Starting binder, a nanobody: EVQLVESGGGLVQAGGSLRLSCVASGITIKNNQVAWYRQPPGNERDWVATIIGGYATYADSVKGRFTVSRDNAKNTLYLQMNSLEPEDTATYYCWDNYARIWGQGTLVTVSS

Target, a DUF4431 domain-containing protein from a Deltaproteobacteria bacterium: MKTLLALLALLTILPSAGHGQQQGWFHYDPSVSRIQGNLIQVTKYGKPTYGSEPETDEKVEVPILVLPTPIRVRTNPERRDALEPMTNVSFVQLIFPDDPAGNLKKYLDQTIVVSGTLALGRRGGHFTDVVMTVKVVNPTGKPL

Modelled complex:
């Protein structure tokens, strides 16, 4: 009887998962997050004109994960410093500090699962509101 | 200087349509993450739609009624708003993630 009530209380306290809920929050670095989406690549234009005269500009290929369901991202609630929470995040640039984007070409336009740390896209070279420094790529191998 | 300038707002009856424009100057918005937000009177700024490359996403409240698009030759972001409701009344802003800049907004008023 008491153990059954404790189980029911635990079920009522647990977050509602598994019904397409978008209410759960992901957390910025240092939390490790796992996200899934379709991998695309877009061309960005750099110096000298940053796209005004694209034939003369440096070109950068930017890998971006397109999330089928937007996510919400905030500072870990146990941290004291607050970062801007981002809601409705549908595009996440993937950053591979030690692995050039060329290794991803075989996964373009496919669904992949990536794990890494999320950050606000506030620095030079960031092209989405939220970016991920990737630790692990797990290809699903199946179109969704 | 870098600017985003919205236009196309106005008064429209419920069920009507409007097309908003956001003209960028001083930057090229091709393949940037650009978005529409709106601020209803007395409320916080809410996300409406985002586009990057050829990919667009929408808030649930506008999905199926609003369409975001971009004309790269004109360096212009558009928001086509159909089946407007009084709850769509807001000042609409465009946002460019790369330049981290807002436009000054255009007011849309939907009357019943």
């Amino acid at each position: 009887m008491k153990t059954l009530l404790a189980l029911l209380a635990l079920l009522t306290i647990l977050p509602s998962a598994g019904h397409g809920q978008q209410q759960g929050w992901f957390h910025y670095d240092p939390s490790v997050s796992r996200i899934q989406g379709n991998l695309i690549q877009v061309t960005k234009y750099g110096k000298p004109t940053y796209g005004s005269e694209p034939e003369t500009d440096e070109k950068v290929e930017v890998p971006i994960l397109v999330l089928p369901t937007p996510i919400r991202v905030r500072t870990n609630p146990e941290r004291r410093d607050a970062l801007e929470p981002m809601t409705n995040v549908s595009f996440v640039q993937l950053i591979f500090p030690d692995d050039p984007a060329g290794n991803l070409k075989k996964y373009l336009d496919q669904t992949i699962v990536v794990s890494g740390t999320l950050a606000l896209g506030r620095r030079g070279g960031h092209f989405t509101d939220v970016v991920m420094t990737v630790k692990v790529v797990n290809p699903t191998g199946k179109p969704l | 200087e870098v600017q985003l300038v919205e236009s196309g707002g106005g008064l429209v009856q419920a069920g009507g349509s409007l097309r908003l424009s956001c003209v960028a100057s001083g930057i090229t918005i091709k393949n940037n993450q650009v978005a529409w937000y709106r601020q209803p009177p007395g409320n916080e700024r809410d996300w409406v739609a985002t586009i990057i490359g050829g990919y667009a996403t929408y808030a649930d409240s506008v999905k199926g009624r609003f369409t975001v698009s971009r004309d790269n030759a004109k360096n212009t972001l558009y928001l086509q708003m159909n089946s407007l409701e009084p709850e769509d009344t807001a000042t609409y802003y465009c946002w460019d993630n790369y330049a981290r800049i807002w436009g000054q907004g255009t007011l849309v008023t939907v009357s019943s």

Numbering runs sequentially along each chain as shown. The site on the target combines a strand surface with neighbouring loops. Its greasy part is formed by I40, V42, I64, V66 and F91, with F127 in a loop nearby. Around it lie polar and charged residues: N38, K44, S90, D109 and D129.

In the starting model, binder I52, T50 and Y55 covered the greasy patch, and binder T57 hydrogen-bonded to target S90. Binder N31 and N32 met the strand at T43 and K44, Q33 and N97 reached D129, and Y98 lay against F127. Binder R100 sat close to target R122, a like charge.

The structures and every rise, fall or tie described here are computed estimates, not measurements, and whether any of these designs really binds is unknown. Each trial was compared with the incumbent, the best design so far, which at the outset was the starting binder.

## Trial 1

Under T57F/Y98K, predicted affinity for the target fell sharply, and the incumbent stayed. Binder T57 had hydrogen-bonded to target S90 and touched F91, while binder Y98 had rested on F127. The variant's own contacts could not be placed reliably. Phenylalanine has no polar group to replace the bond to S90, which may be part of the loss, but the pair was not separated.

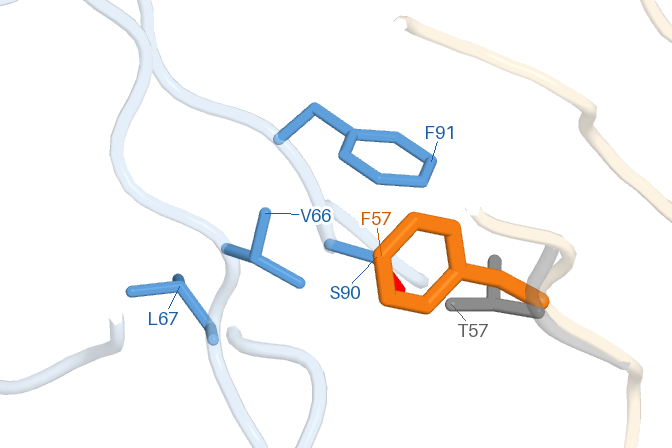
Old side chain gray, new one orange, target blue: T57F laid onto the earlier design's pose, with target V66, L67, S90 and F91. Here and below, any dashes link polar atoms that lie close in one sampled model; some don't hold up in repeat predictions, and the text doesn't count them.

## Trial 2

Relative to the incumbent, T50Y/T57S was predicted to weaken the association greatly, so nothing was carried forward. Binder T50 had made a small contact with target F91, beside T57 and its bond to S90. Serine keeps the hydroxyl of threonine, so the much bulkier tyrosine at 50 is perhaps the likelier problem. With no trustworthy model of the variant, that remains a guess.

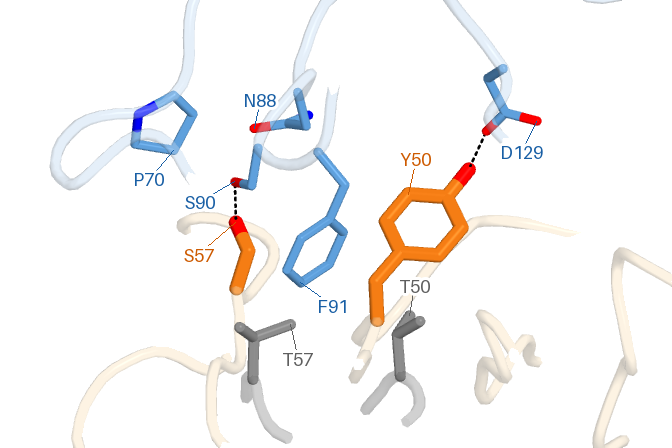
T50Y and T57S, with target P70, N88, S90, F91 and D129.

## Trial 3

With T28L/Y55V, the binder was likely on par with the incumbent, which was kept. Binder Y55 had covered target I40, V66 and F91, and the valine was modelled touching the same three. Binder residue 28 moved its contact from target G51 to P54. Valine is smaller than tyrosine but still greasy, which may be why the patch stayed covered.

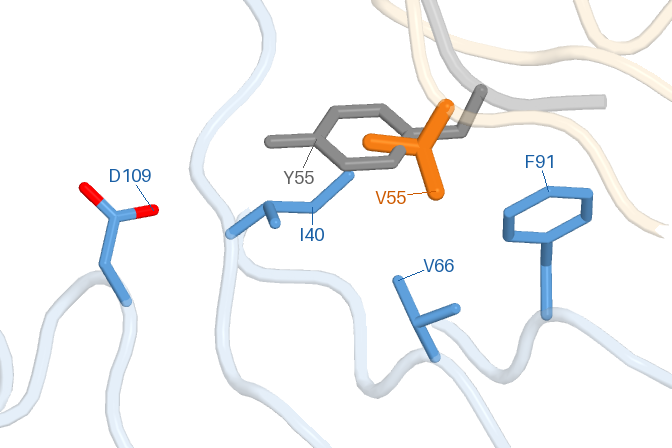
Y55V, with target I40, V66, F91 and D109.

## Trial 4

According to the structural model, N31W/I52P decreased binding to the target by a wide margin, and the incumbent stood. Binder N31 had bonded through its side chain to the backbone of target T43, and through its own backbone to K44. Binder I52 had filled space against I64 and F91. Tryptophan cannot stand in for asparagine's amide, and proline is rigid; either could have hurt, and the uncertain model does not say which.

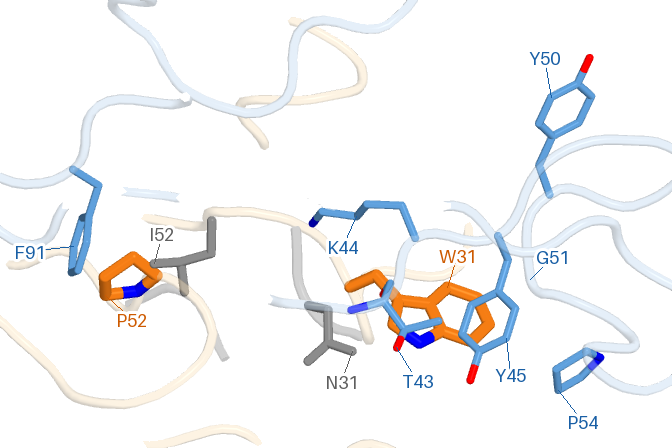
I52P and N31W laid onto the earlier design's pose, with target T43, K44, Y45, Y50, G51, P54 and F91.

## Trial 5

The Y55A/Y98F variant would presumably show weaker binding than the incumbent, a plain loss rather than a severe one, and was not adopted. At 55, alanine offers far less surface than tyrosine to target I40, V66 and F91. At 98, phenylalanine keeps the ring that had faced F127 but drops the hydroxyl. The lost bulk at 55 is a reasonable suspect, though the variant's contacts were not resolved with confidence.

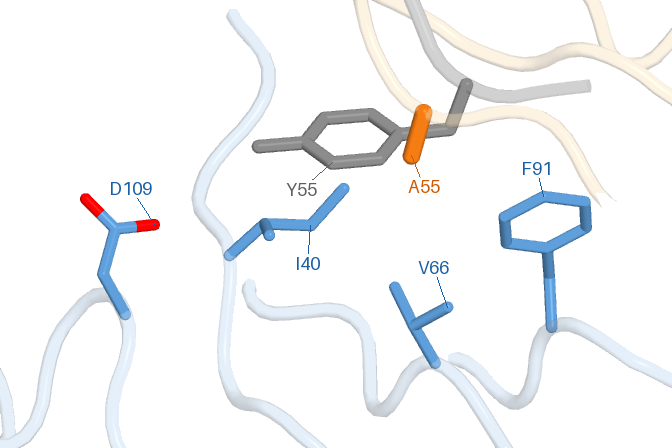
Y55A, with target I40, V66, F91 and D109.

## Trial 6

For variant Y55R/A56L, predicted affinity was far lower than the incumbent's, and the incumbent remained. The first replacement put a positive charge where binder Y55 had covered target I40, V66 and F91. The second enlarged binder A56, which had only grazed F91. A charged side chain suits a greasy patch poorly, which may explain much of the drop, but no reliable model shows where either new side chain went.

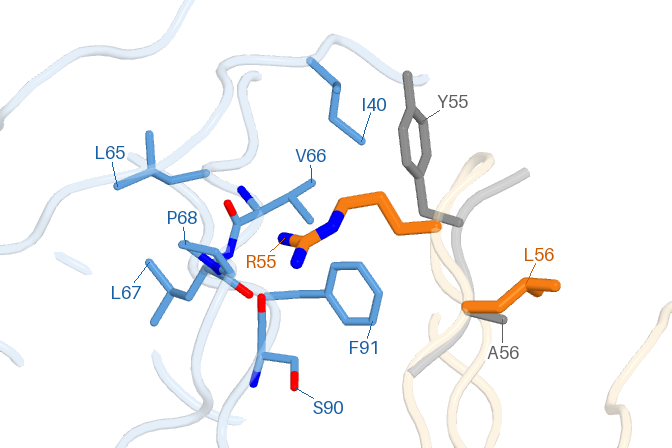
Y55R and A56L laid onto the earlier design's pose, with target I40, L65, V66, L67, P68, S90 and F91.

## Trial 7

Under Q33P/Y98R, predicted affinity went down steeply, leaving the incumbent in place. Binder Q33 had hydrogen-bonded to target D129, and proline's side chain cannot do that. Arginine at 98 replaced the ring that had met F127, and brought a positive charge to a region that includes target K44. Both changes look unfavourable on paper; their shares cannot be told apart.

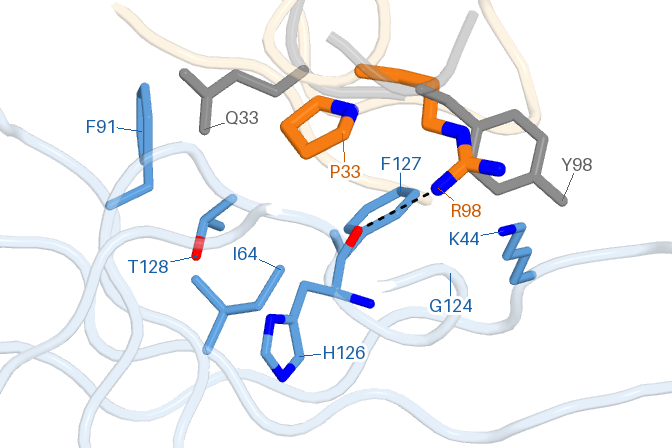
Q33P and Y98R, with target K44, I64, F91, G124, H126, F127 and T128.

## Trial 8

Relative to the incumbent, I52T/R100S was predicted to weaken the association severely, and it was set aside. Binder I52 had pressed against target I64 and F91; threonine is more polar and fills that space less well. Binder R100 had touched R122 despite the matching charge, so serine removed both a repulsion and a contact. The change at 52 may account for the loss, but the variant's interface was too uncertain to confirm it.

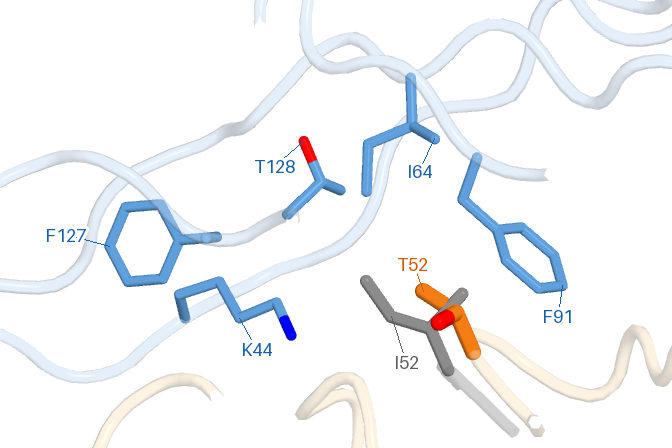
I52T, with target K44, I64, F91, F127 and T128.

## Trial 9

With T28N/Y55G, the binder was likely much looser than the incumbent, which was retained. Glycine has no side chain to cover target I40, V66 and F91, where binder Y55 had sat. Binder T28 had made only a contact with target G51. The emptied space at 55 probably mattered, although the model gave no dependable view of the new interface.

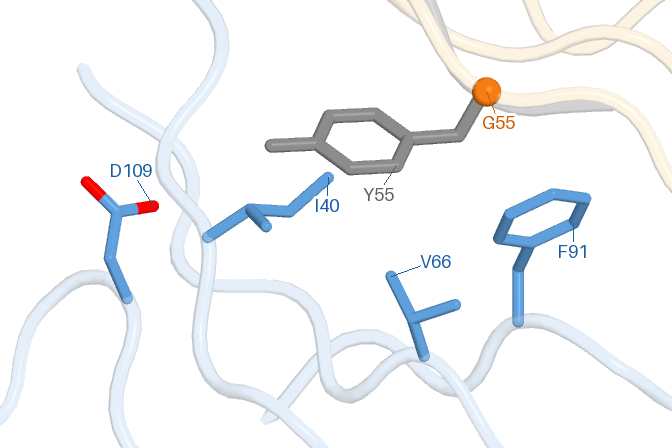
Y55G laid onto the earlier design's pose, with target I40, V66, F91 and D109.

## Trial 10

According to the structural model, G53M/T57E decreased binding strongly, and the incumbent held. Binder G53 had lain at the edge of target V42, and T57 had paired with S90 while touching F91. Glutamate is larger than threonine and charged, a doubtful neighbour for F91. Methionine at 53 also added bulk, so the cause stays open.

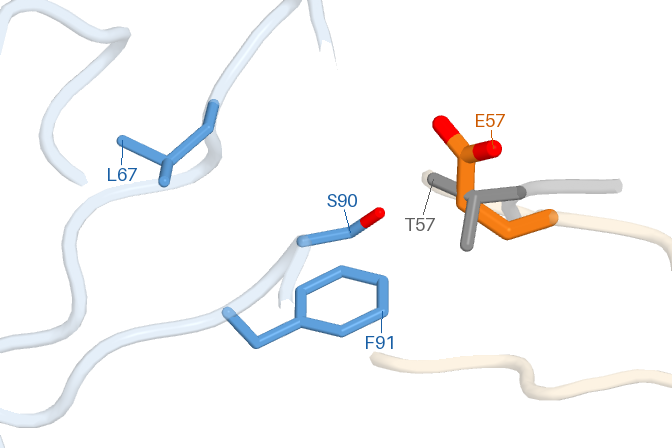
T57E, with target L67, S90 and F91.

## Trial 11

The G53V/N97R variant would presumably show binding on par with the incumbent, and it was not carried forward. Binder V53 now lay against target V42. Binder R97 formed a salt bridge with D129 and hydrogen bonds to the backbone of G121 and T128, and binder Y55 gained a bond to N38. Against that, binder I52 lost its contact with I64. Gains and losses may have cancelled, but the contacts alone do not settle why the result was level.

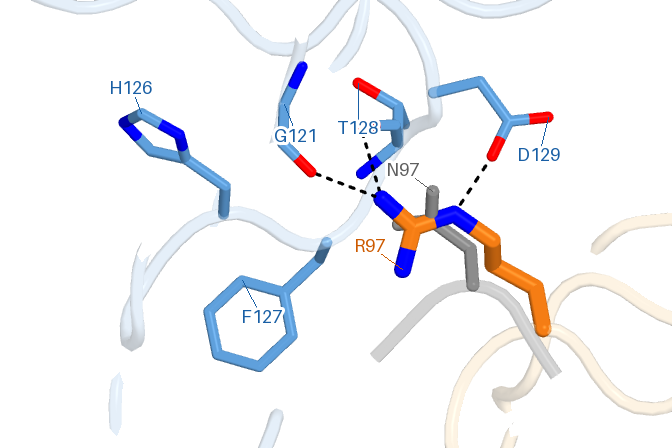
N97R, with target G121, H126, F127, T128 and D129.

## Trial 12

For variant Q33N/T50L, predicted affinity was far lower than the incumbent's, so the incumbent stayed. Asparagine keeps the amide of binder Q33 but is shorter, and may not have reached target D129. Leucine at 50 is greasy and bulkier than the threonine that had touched F91. No convincing model of the variant was available to choose between these explanations.

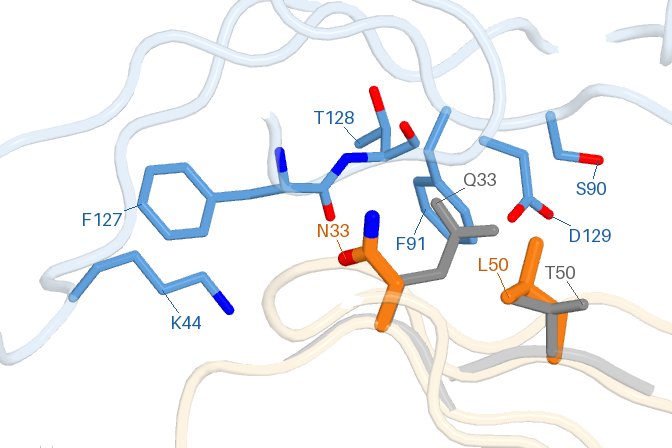
Q33N and T50L laid onto the earlier design's pose, with target K44, S90, F91, F127, T128 and D129.

## Trial 13

Under I52L/Y98E, predicted affinity went up, a plain gain, and the variant became the incumbent. Binder L52 kept the contacts with target I64 and F91. Binder E98 gave up the contact with F127 and formed a salt bridge with K44. Nearby, the side chain of binder N31 switched its bond from the backbone of T43 to that of Y45, and N97 lost its bond to D129. The new pairing of opposite charges is the likeliest source of the gain, though leucine came with it.

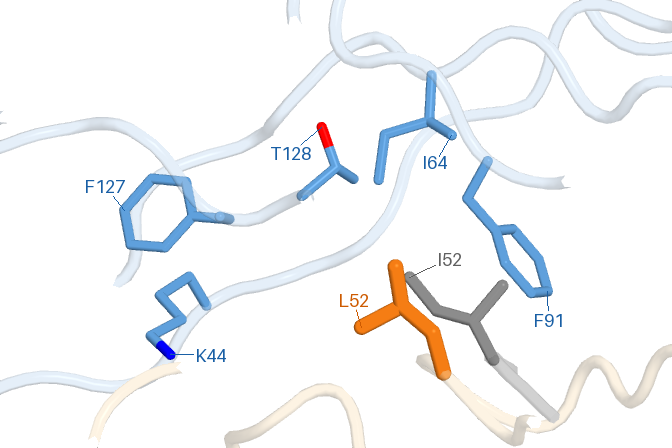
I52L, with target K44, I64, F91, F127 and T128.

## Trial 14

Relative to the incumbent, L52Y/N97H was predicted to strengthen the association clearly, and both replacements were carried forward. Binder Y52 stayed against target I64 and F91 and added a hydrogen bond to the backbone of F127. Binder H97 bonded to D129, which N97 had only brushed. Some contacts of binder T28 and N31 disappeared. The added polar links may have outweighed them, but the two replacements were not tested apart.

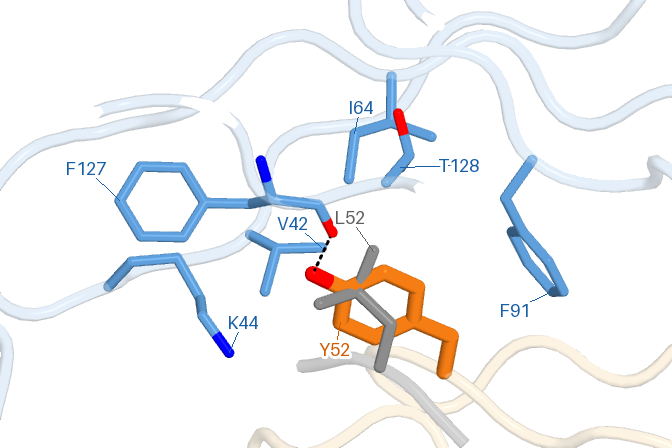
L52Y, with target V42, K44, I64, F91, F127 and T128.

## Trial 15

With T57S/E98D, the binder was likely tighter than the incumbent, a plain improvement, and it took over as incumbent. Binder S57 kept the hydrogen bond to target S90 and the contact with F91. Binder D98 kept the salt bridge with K44. Both replacements are smaller versions of what they replaced, with the key polar group intact. The contacts show why little was lost, but not why the prediction improved.

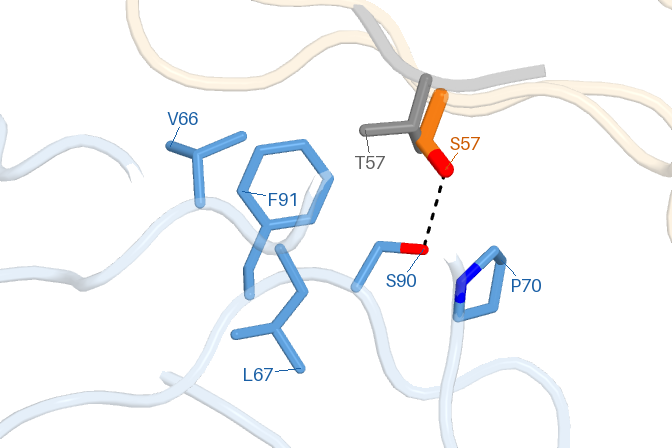
T57S, with target V66, L67, P70, S90 and F91.

## Trial 16

According to the structural model, N31S/D98Q decreased binding to the target greatly, and the incumbent was kept. The backbone of binder residue 31 still bonded to target K44. Binder Q98, being neutral, could not keep the salt bridge with K44 and bonded instead to the backbone of Y50. Binder N32 and R100 gained hydrogen bonds, yet the prediction still fell. The lost charge pairing is a plausible reason, with the change at 31 not excluded.

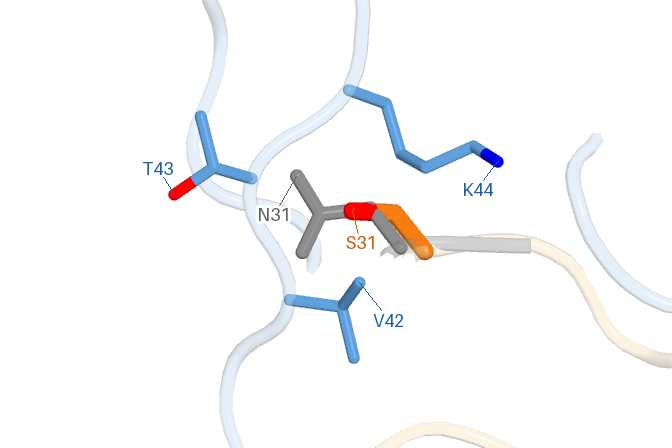
N31S, with target V42, T43 and K44.

The best design overall was the incumbent from trial 15, which differs from the starting binder by I52Y, T57S, N97H and Y98D and was predicted to bind far better. Its modelled interface carries only moderate confidence.

Final binder: EVQLVESGGGLVQAGGSLRLSCVASGITIKNNQVAWYRQPPGNERDWVATIYGGYASYADSVKGRFTVSRDNAKNTLYLQMNSLEPEDTATYYCWDHDARIWGQGTLVTVSS

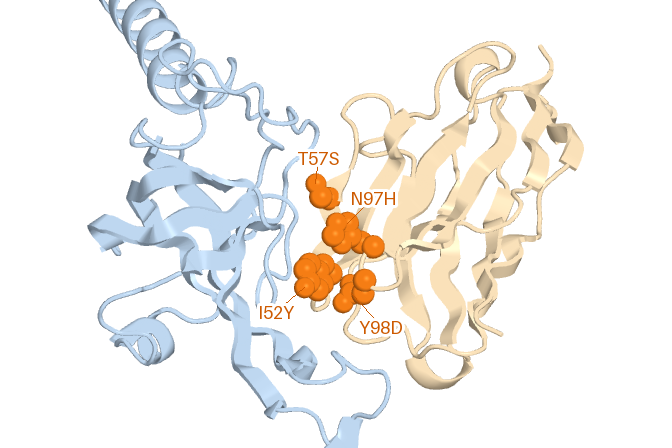
The whole final complex, target pale blue and binder pale orange, with the side chains that differ from the start as orange spheres.

## What this target wants from a binder

The predictions favor an acid at binder position 98, facing target K44. Glutamate and then aspartate appeared in improved designs, while lysine, arginine, phenylalanine and glutamine all appeared in losing ones. Each came with a partner, so the pattern is suggestive rather than proven.

At binder 52, they favor a sizeable side chain that can cover target I64 and F91. Isoleucine, leucine and tyrosine all made that contact, and tyrosine added a bond to the F127 backbone. Proline and threonine are best avoided.

Binder 55 should stay greasy enough to cover I40 and V66. Tyrosine served throughout and valine held level, whereas alanine, glycine and arginine accompanied losses. Binder 57 wants a small hydroxyl residue for S90, not phenylalanine or glutamate. Serine did appear in one losing pair, but with T50Y. Threonine at 50 is the safer choice, since tyrosine and leucine both came with large losses.

Near target D129, histidine at binder 97 was part of an improvement and arginine part of a tie. Q33 is best left alone, as proline and asparagine both featured in large drops. So is N31, where tryptophan and serine did the same, though their partners may share the blame.